Student: The site features a tryptophan on a strand, close to a glutamate. It belongs to an archaeal TFIIS-type domain-containing protein, and the binder is an antibody Fv, numbered sequentially along each chain.

Target: MVREKLNTRNRISNWMKVATREQVIRALRKVFEENRVISSQKRLRELVSSYLKKGEEVYHVSEERLRKLAIKEKLATVEIYSREGNPEKILAKCPVCGSNLDKIKNLTIWGGEVTIEYVCQTCGYWSGKKKRIPTKYVFHALSR

Starting design: VH: QVQLQESGPGLVKPSETLSLTCTVSGYSITSDYHWNWIRQPFGKGLEWMGYINYEGITLFNPSLKNRVTISRDTSKNQFSLKLSSVTAADTAVYYCARTTERRAMAYWGQGTTVTVSS VL: DIQMTQSPSSLSASVGDRVTITCRASQDLKVFFNWYQQKPGKAPKLLIYYISRLESGVPSRFSGSGSGTDYTFTISSLQPEDIATYFCQQSGIFLRTFGGGTKLEIK

What evidence are we working from?

Tutor: Every structure and binding verdict here comes from computation, not experiment.

Student: The first round combines light-chain K30N and G92Y. Lys30 rests against the target's Gln121, which Gly92 only grazes. Is the variant predicted to bind more tightly?

Tutor: Yes, tighter binding is predicted, and it becomes the working design. Asn30 hydrogen-bonds to the backbone of target Gln121 and Thr122. Tyr92 lies against Gln121 and bonds to it through its own backbone. Either mutation could help by gripping that loop.

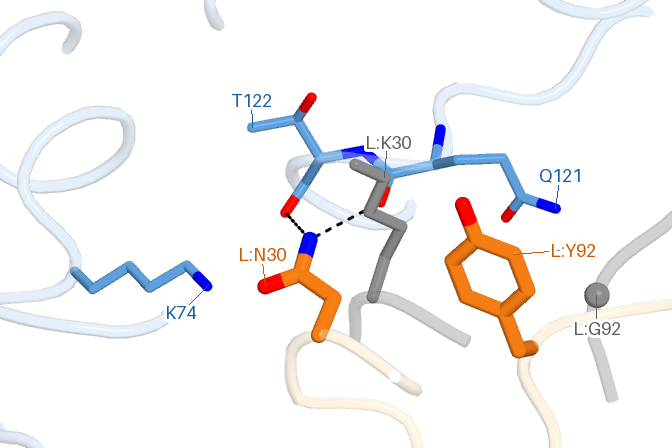
Light-chain K30N and G92Y near target Lys74, Gln121 and Thr122, with old side chains gray, new ones orange and target residues blue. These views use one predicted model apiece and draw its polar contacts as dashes; some don't hold up in repeat predictions, and the text doesn't count them.

Student: Next come heavy-chain I57A and light-chain Y92L. Ile57 contacts target Ile116 and Lys129, while Tyr92 holds Gln121. Does the modelled complex tighten or loosen?

Tutor: It tightens in the model, so both carry forward. Ala57 keeps only Ile116, and Leu92 preserves the Gln121 contacts. Heavy-chain Tyr54 gains hydrogen bonds to the backbone of target Gly128 and Lys130. CDR-H2 may be settling better, though neither mutation can be credited alone.

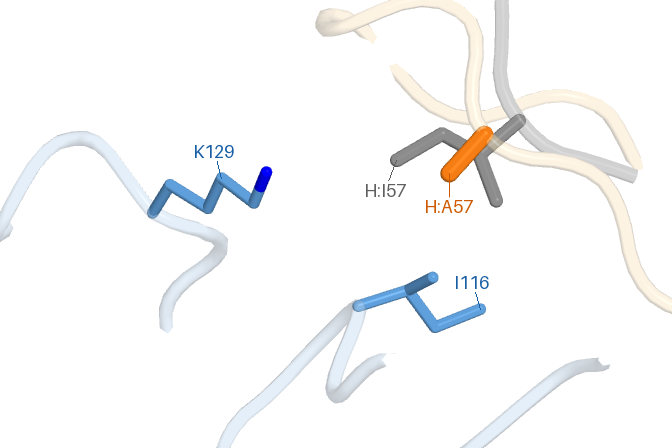
Heavy-chain I57A beside target Ile116 and Lys129.

Student: Heavy-chain L59M replaces a CDR-H2 leucine lying against target Ile104. Beneficial, detrimental or neutral?

Tutor: Detrimental, by prediction. Met59 finds no lasting contact, and heavy-chain Tyr54 loses those backbone bonds. Branched leucine probably seats this loop better than flexible methionine.

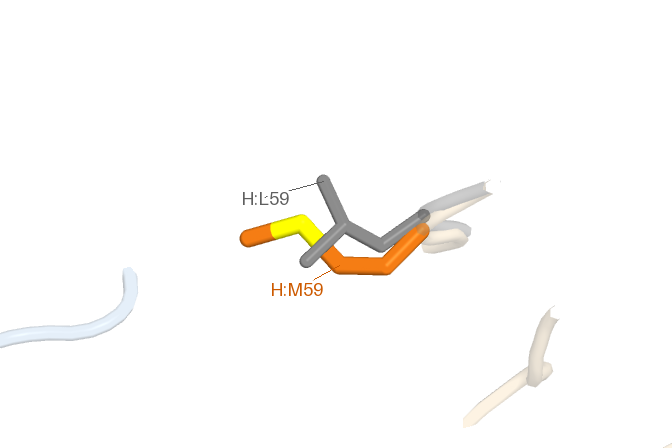
Heavy-chain L59M, with the old binder laid onto the new pose and no target residue close enough to draw.

Student: Would heavy-chain Y51F with light-chain F32L disrupt binding? Tyr51 hydrogen-bonds to target Glu117, and Phe32 covers Gln121 and Gly124.

Tutor: Yes, binding is expected to suffer. Phe51 has no hydroxyl for Glu117 and meets Ile116 instead, while Leu32 retains only Gly124. Either loss could be responsible.

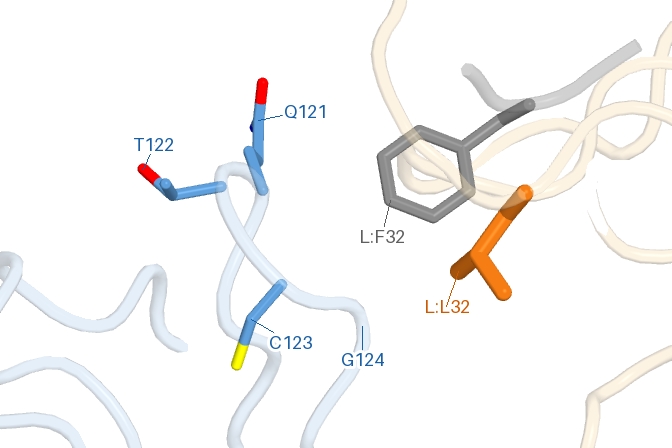
Light-chain F32L beside target Gln121, Thr122, Cys123 and Gly124.

Student: Now take heavy-chain D32V and A57F. Asp32 forms a salt bridge with target Arg132, and Ala57 touches Ile116. Is this a better binder?

Tutor: No, they are predicted to be on par, so the working design stays. Val32 hardly reaches Arg132, while Phe57 contacts both Ile116 and Lys129. The extra packing might offset the lost bridge, or neither may matter much.

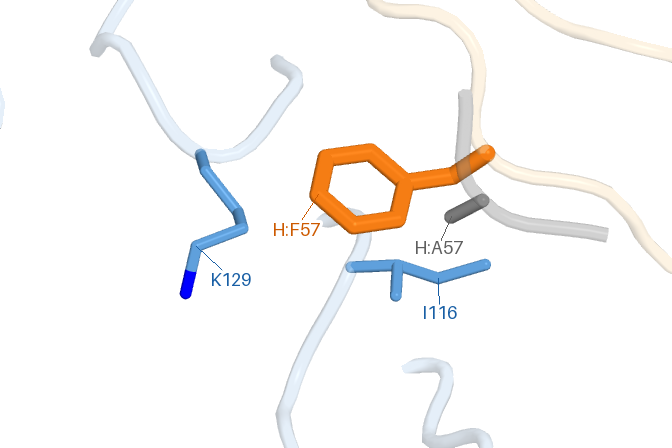
Heavy-chain A57F beside target Ile116 and Lys129.

Student: Heavy-chain His34, in CDR-H1, hydrogen-bonds to target Glu117 and nestles against Trp126. Does H34F bind more tightly?

Tutor: No, predicted binding is far weaker. The model gives no reliable arrangement, so there are no new contacts to interpret. Phenylalanine keeps a ring but cannot donate a hydrogen bond, which plausibly leaves the glutamate short of a partner.

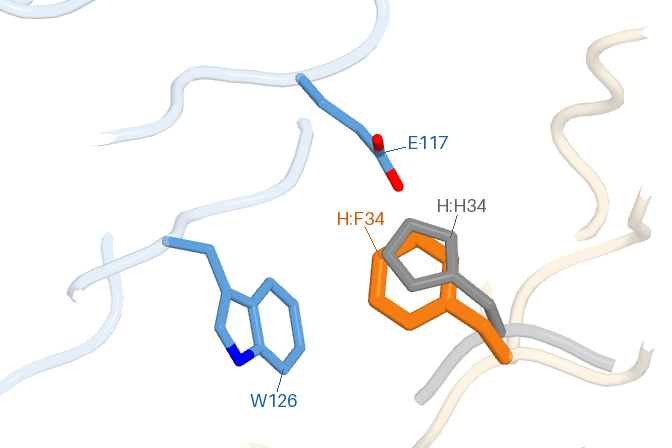
Heavy-chain H34F with target Glu117 and Trp126.

Student: Light-chain Asn30, in CDR-L1, bonds to the backbone of target Gln121 and Thr122. Does N30R tighten or loosen the complex?

Tutor: It loosens the modelled complex. Arg30 keeps the Gln121 bond but misses Thr122. A short amide seems to fit this backbone better than a long, positive side chain like arginine or the original lysine.

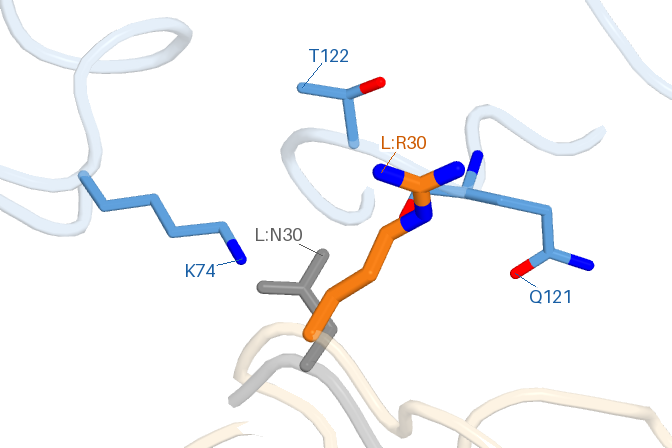
Light-chain N30R near target Lys74, Gln121 and Thr122.

Student: Light-chain F32S changes the ring that covers target Gln121 and Gly124. Which label does it get?

Tutor: Detrimental, the model says. Ser32 makes no persistent contact with the target. Together with the leucine variant, this suggests that a broad ring suits the surface exposed around the glycine.

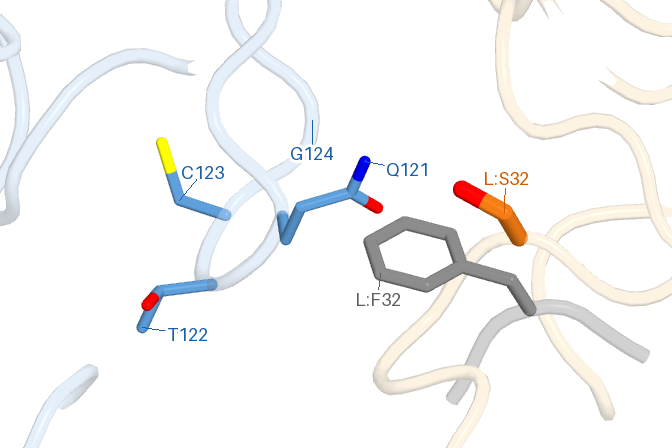
Light-chain F32S beside target Gln121, Thr122, Cys123 and Gly124.

Student: Heavy-chain Arg102, in CDR-H3, forms a salt bridge with target Glu79. Would R102Y disrupt binding?

Tutor: No, predicted binding looks undisturbed, and the working design stays. Tyr102 has no stable partner, so the bridge apparently adds little. Charge pairs near water often gain little over being hydrated separately.

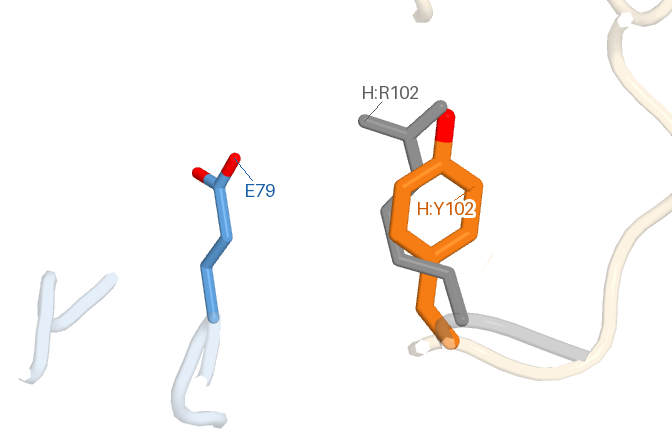
Heavy-chain R102Y near target Glu79.

Student: The next round pairs heavy-chain E55D with light-chain F32H. Glu55 lies along target Gly128, Lys129 and Lys130, bonding to both lysines' backbone. Phe32 covers Gln121 and Gly124. Is this version the better binder?

Tutor: No, it is predicted to be much poorer, and no dependable structure emerges. Aspartate may be too short to reach the backbone, or histidine too polar to replace phenylalanine. The two effects cannot be separated.

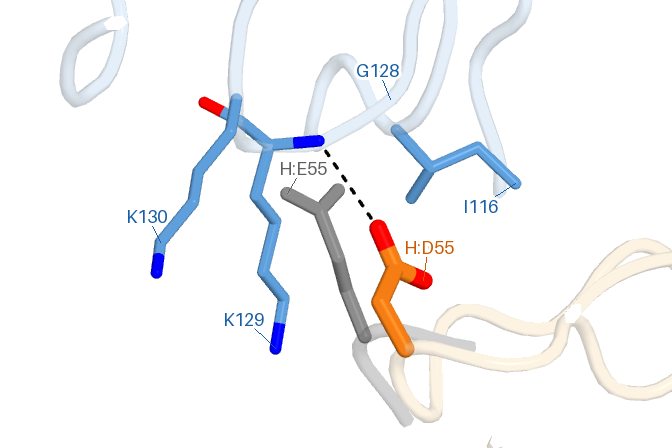
Heavy-chain E55D near target Ile116, Gly128, Lys129 and Lys130.

Student: What about heavy-chain H34T with R102N? His34 engages target Glu117 and Trp126, and Arg102 pairs with Glu79. Is binding tighter?

Tutor: No, computed binding is far weaker. The antibody shifts position, Thr34 scarcely meets Glu117, and Asn102 holds nothing steadily. Since tyrosine was tolerated at 102 and phenylalanine was not at 34, losing the histidine is the likelier cause.

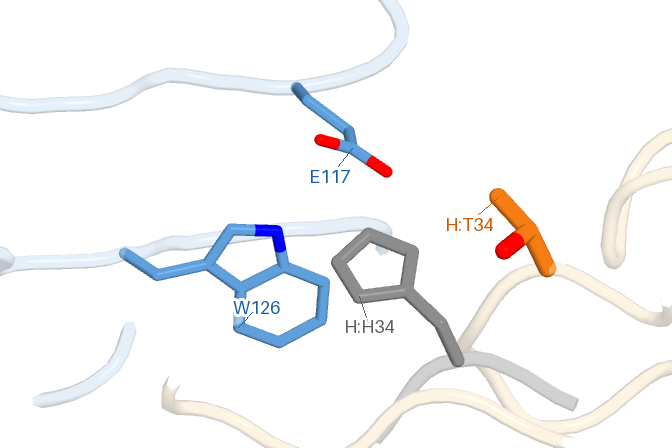
Heavy-chain H34T with target Glu117 and Trp126.

Student: Heavy-chain E55R comes with light-chain N30V. Glu55 bonds to the backbone of target Lys129 and Lys130, and Asn30 to that of Gln121 and Thr122. Tighter or looser?

Tutor: Much looser in the model. Arg55 gains a salt bridge to target Glu84 but gives up the backbone bonds and sits near the like-charged Lys130. Val30 only brushes its loop. The new bridge apparently cannot make up for losing both sets of hydrogen bonds.

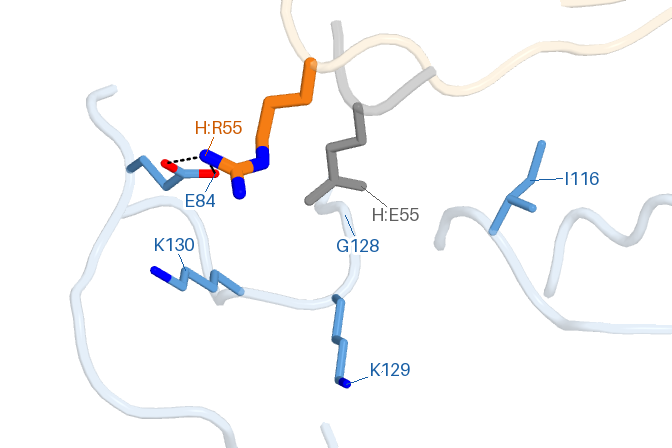
Heavy-chain E55R near target Glu84, Ile116, Gly128, Lys129 and Lys130.

Student: Heavy-chain L59G alters the leucine against target Ile104. How would you label it?

Tutor: Strongly detrimental, by prediction. Gly59 makes no lasting contact, the antibody moves, and heavy-chain Tyr51 lets go of target Glu117. As with methionine, the damage spreads to neighbours, suggesting that leucine helps position CDR-H2.

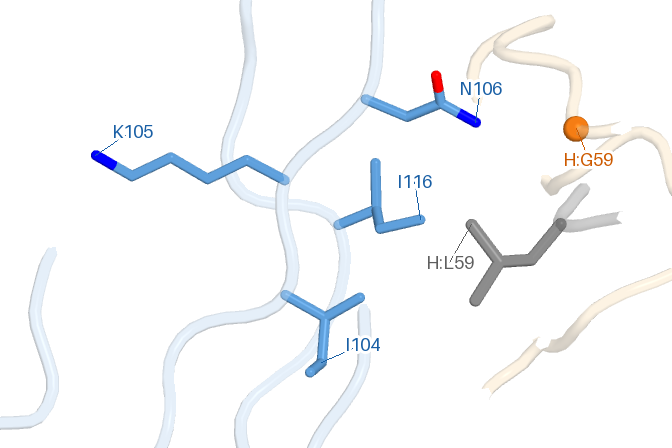
Heavy-chain L59G near target Ile104, Lys105, Asn106 and Ile116.

Student: Light-chain Arg53, in CDR-L2, bonds to the backbone of target Ala141 and sits near Arg36. Would R53F disrupt binding?

Tutor: No, it greatly enhances predicted binding and becomes the working design. Phe53 settles against target Arg36, Val37 and His140, and light-chain Tyr49 gains a hydrogen bond to His140. The likely reason is that repulsion between two arginines gives way to aromatic packing.

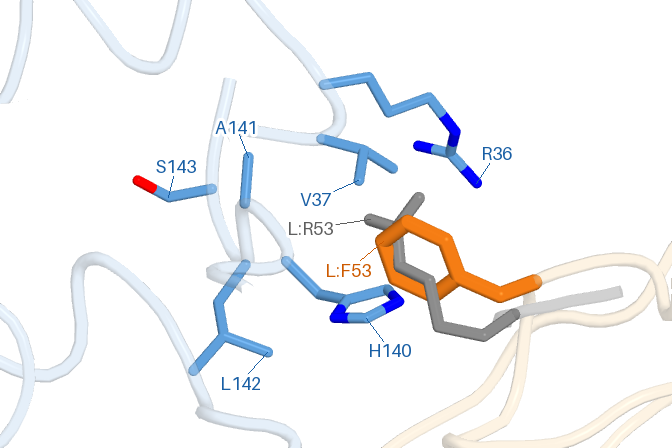
Light-chain R53F near target Arg36, Val37, His140, Ala141, Leu142 and Ser143.

Student: Which design comes out best overall?

Tutor: That one, with heavy-chain I57A and light-chain K30N, G92L and R53F. It is predicted to bind far better than the start, with a confidently modelled interface.

Final design: VH: QVQLQESGPGLVKPSETLSLTCTVSGYSITSDYHWNWIRQPFGKGLEWMGYINYEGATLFNPSLKNRVTISRDTSKNQFSLKLSSVTAADTAVYYCARTTERRAMAYWGQGTTVTVSS VL: DIQMTQSPSSLSASVGDRVTITCRASQDLNVFFNWYQQKPGKAPKLLIYYISFLESGVPSRFSGSGSGTDYTFTISSLQPEDIATYFCQQSLIFLRTFGGGTKLEIK

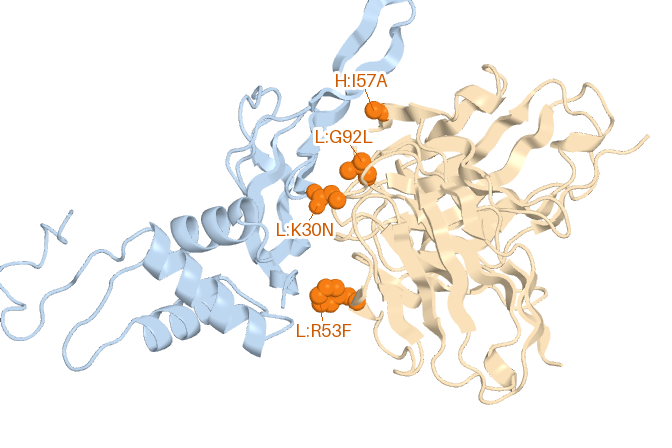
The whole final complex, with the target pale blue, the binder pale orange and side chains that differ from the start as orange spheres.

Student: So what does this target want from a binder?

Tutor: The predictions favor hydrogen-bond donors around target Glu117, supplied by heavy-chain His34, Tyr51 and Asn53, with the histidine also against Trp126. They favor heavy-chain Tyr54 and Glu55 along the backbone from target Gly128 to Lys130, and an aromatic ring at light-chain 53 against target Arg36, Val37 and His140.

They also prefer leucine at heavy-chain 59, and light-chain Asn30 and Phe32 by the target's Gln121 loop. Those three are not among the final model's contacts, so their exact roles are less certain. Heavy-chain 57 and 102 look more tolerant.

The changes to avoid, on these predictions, are replacing heavy-chain His34, shrinking heavy-chain Leu59 or light-chain Phe32, placing a positive charge beside target Arg36, and trading backbone hydrogen bonds for a salt bridge.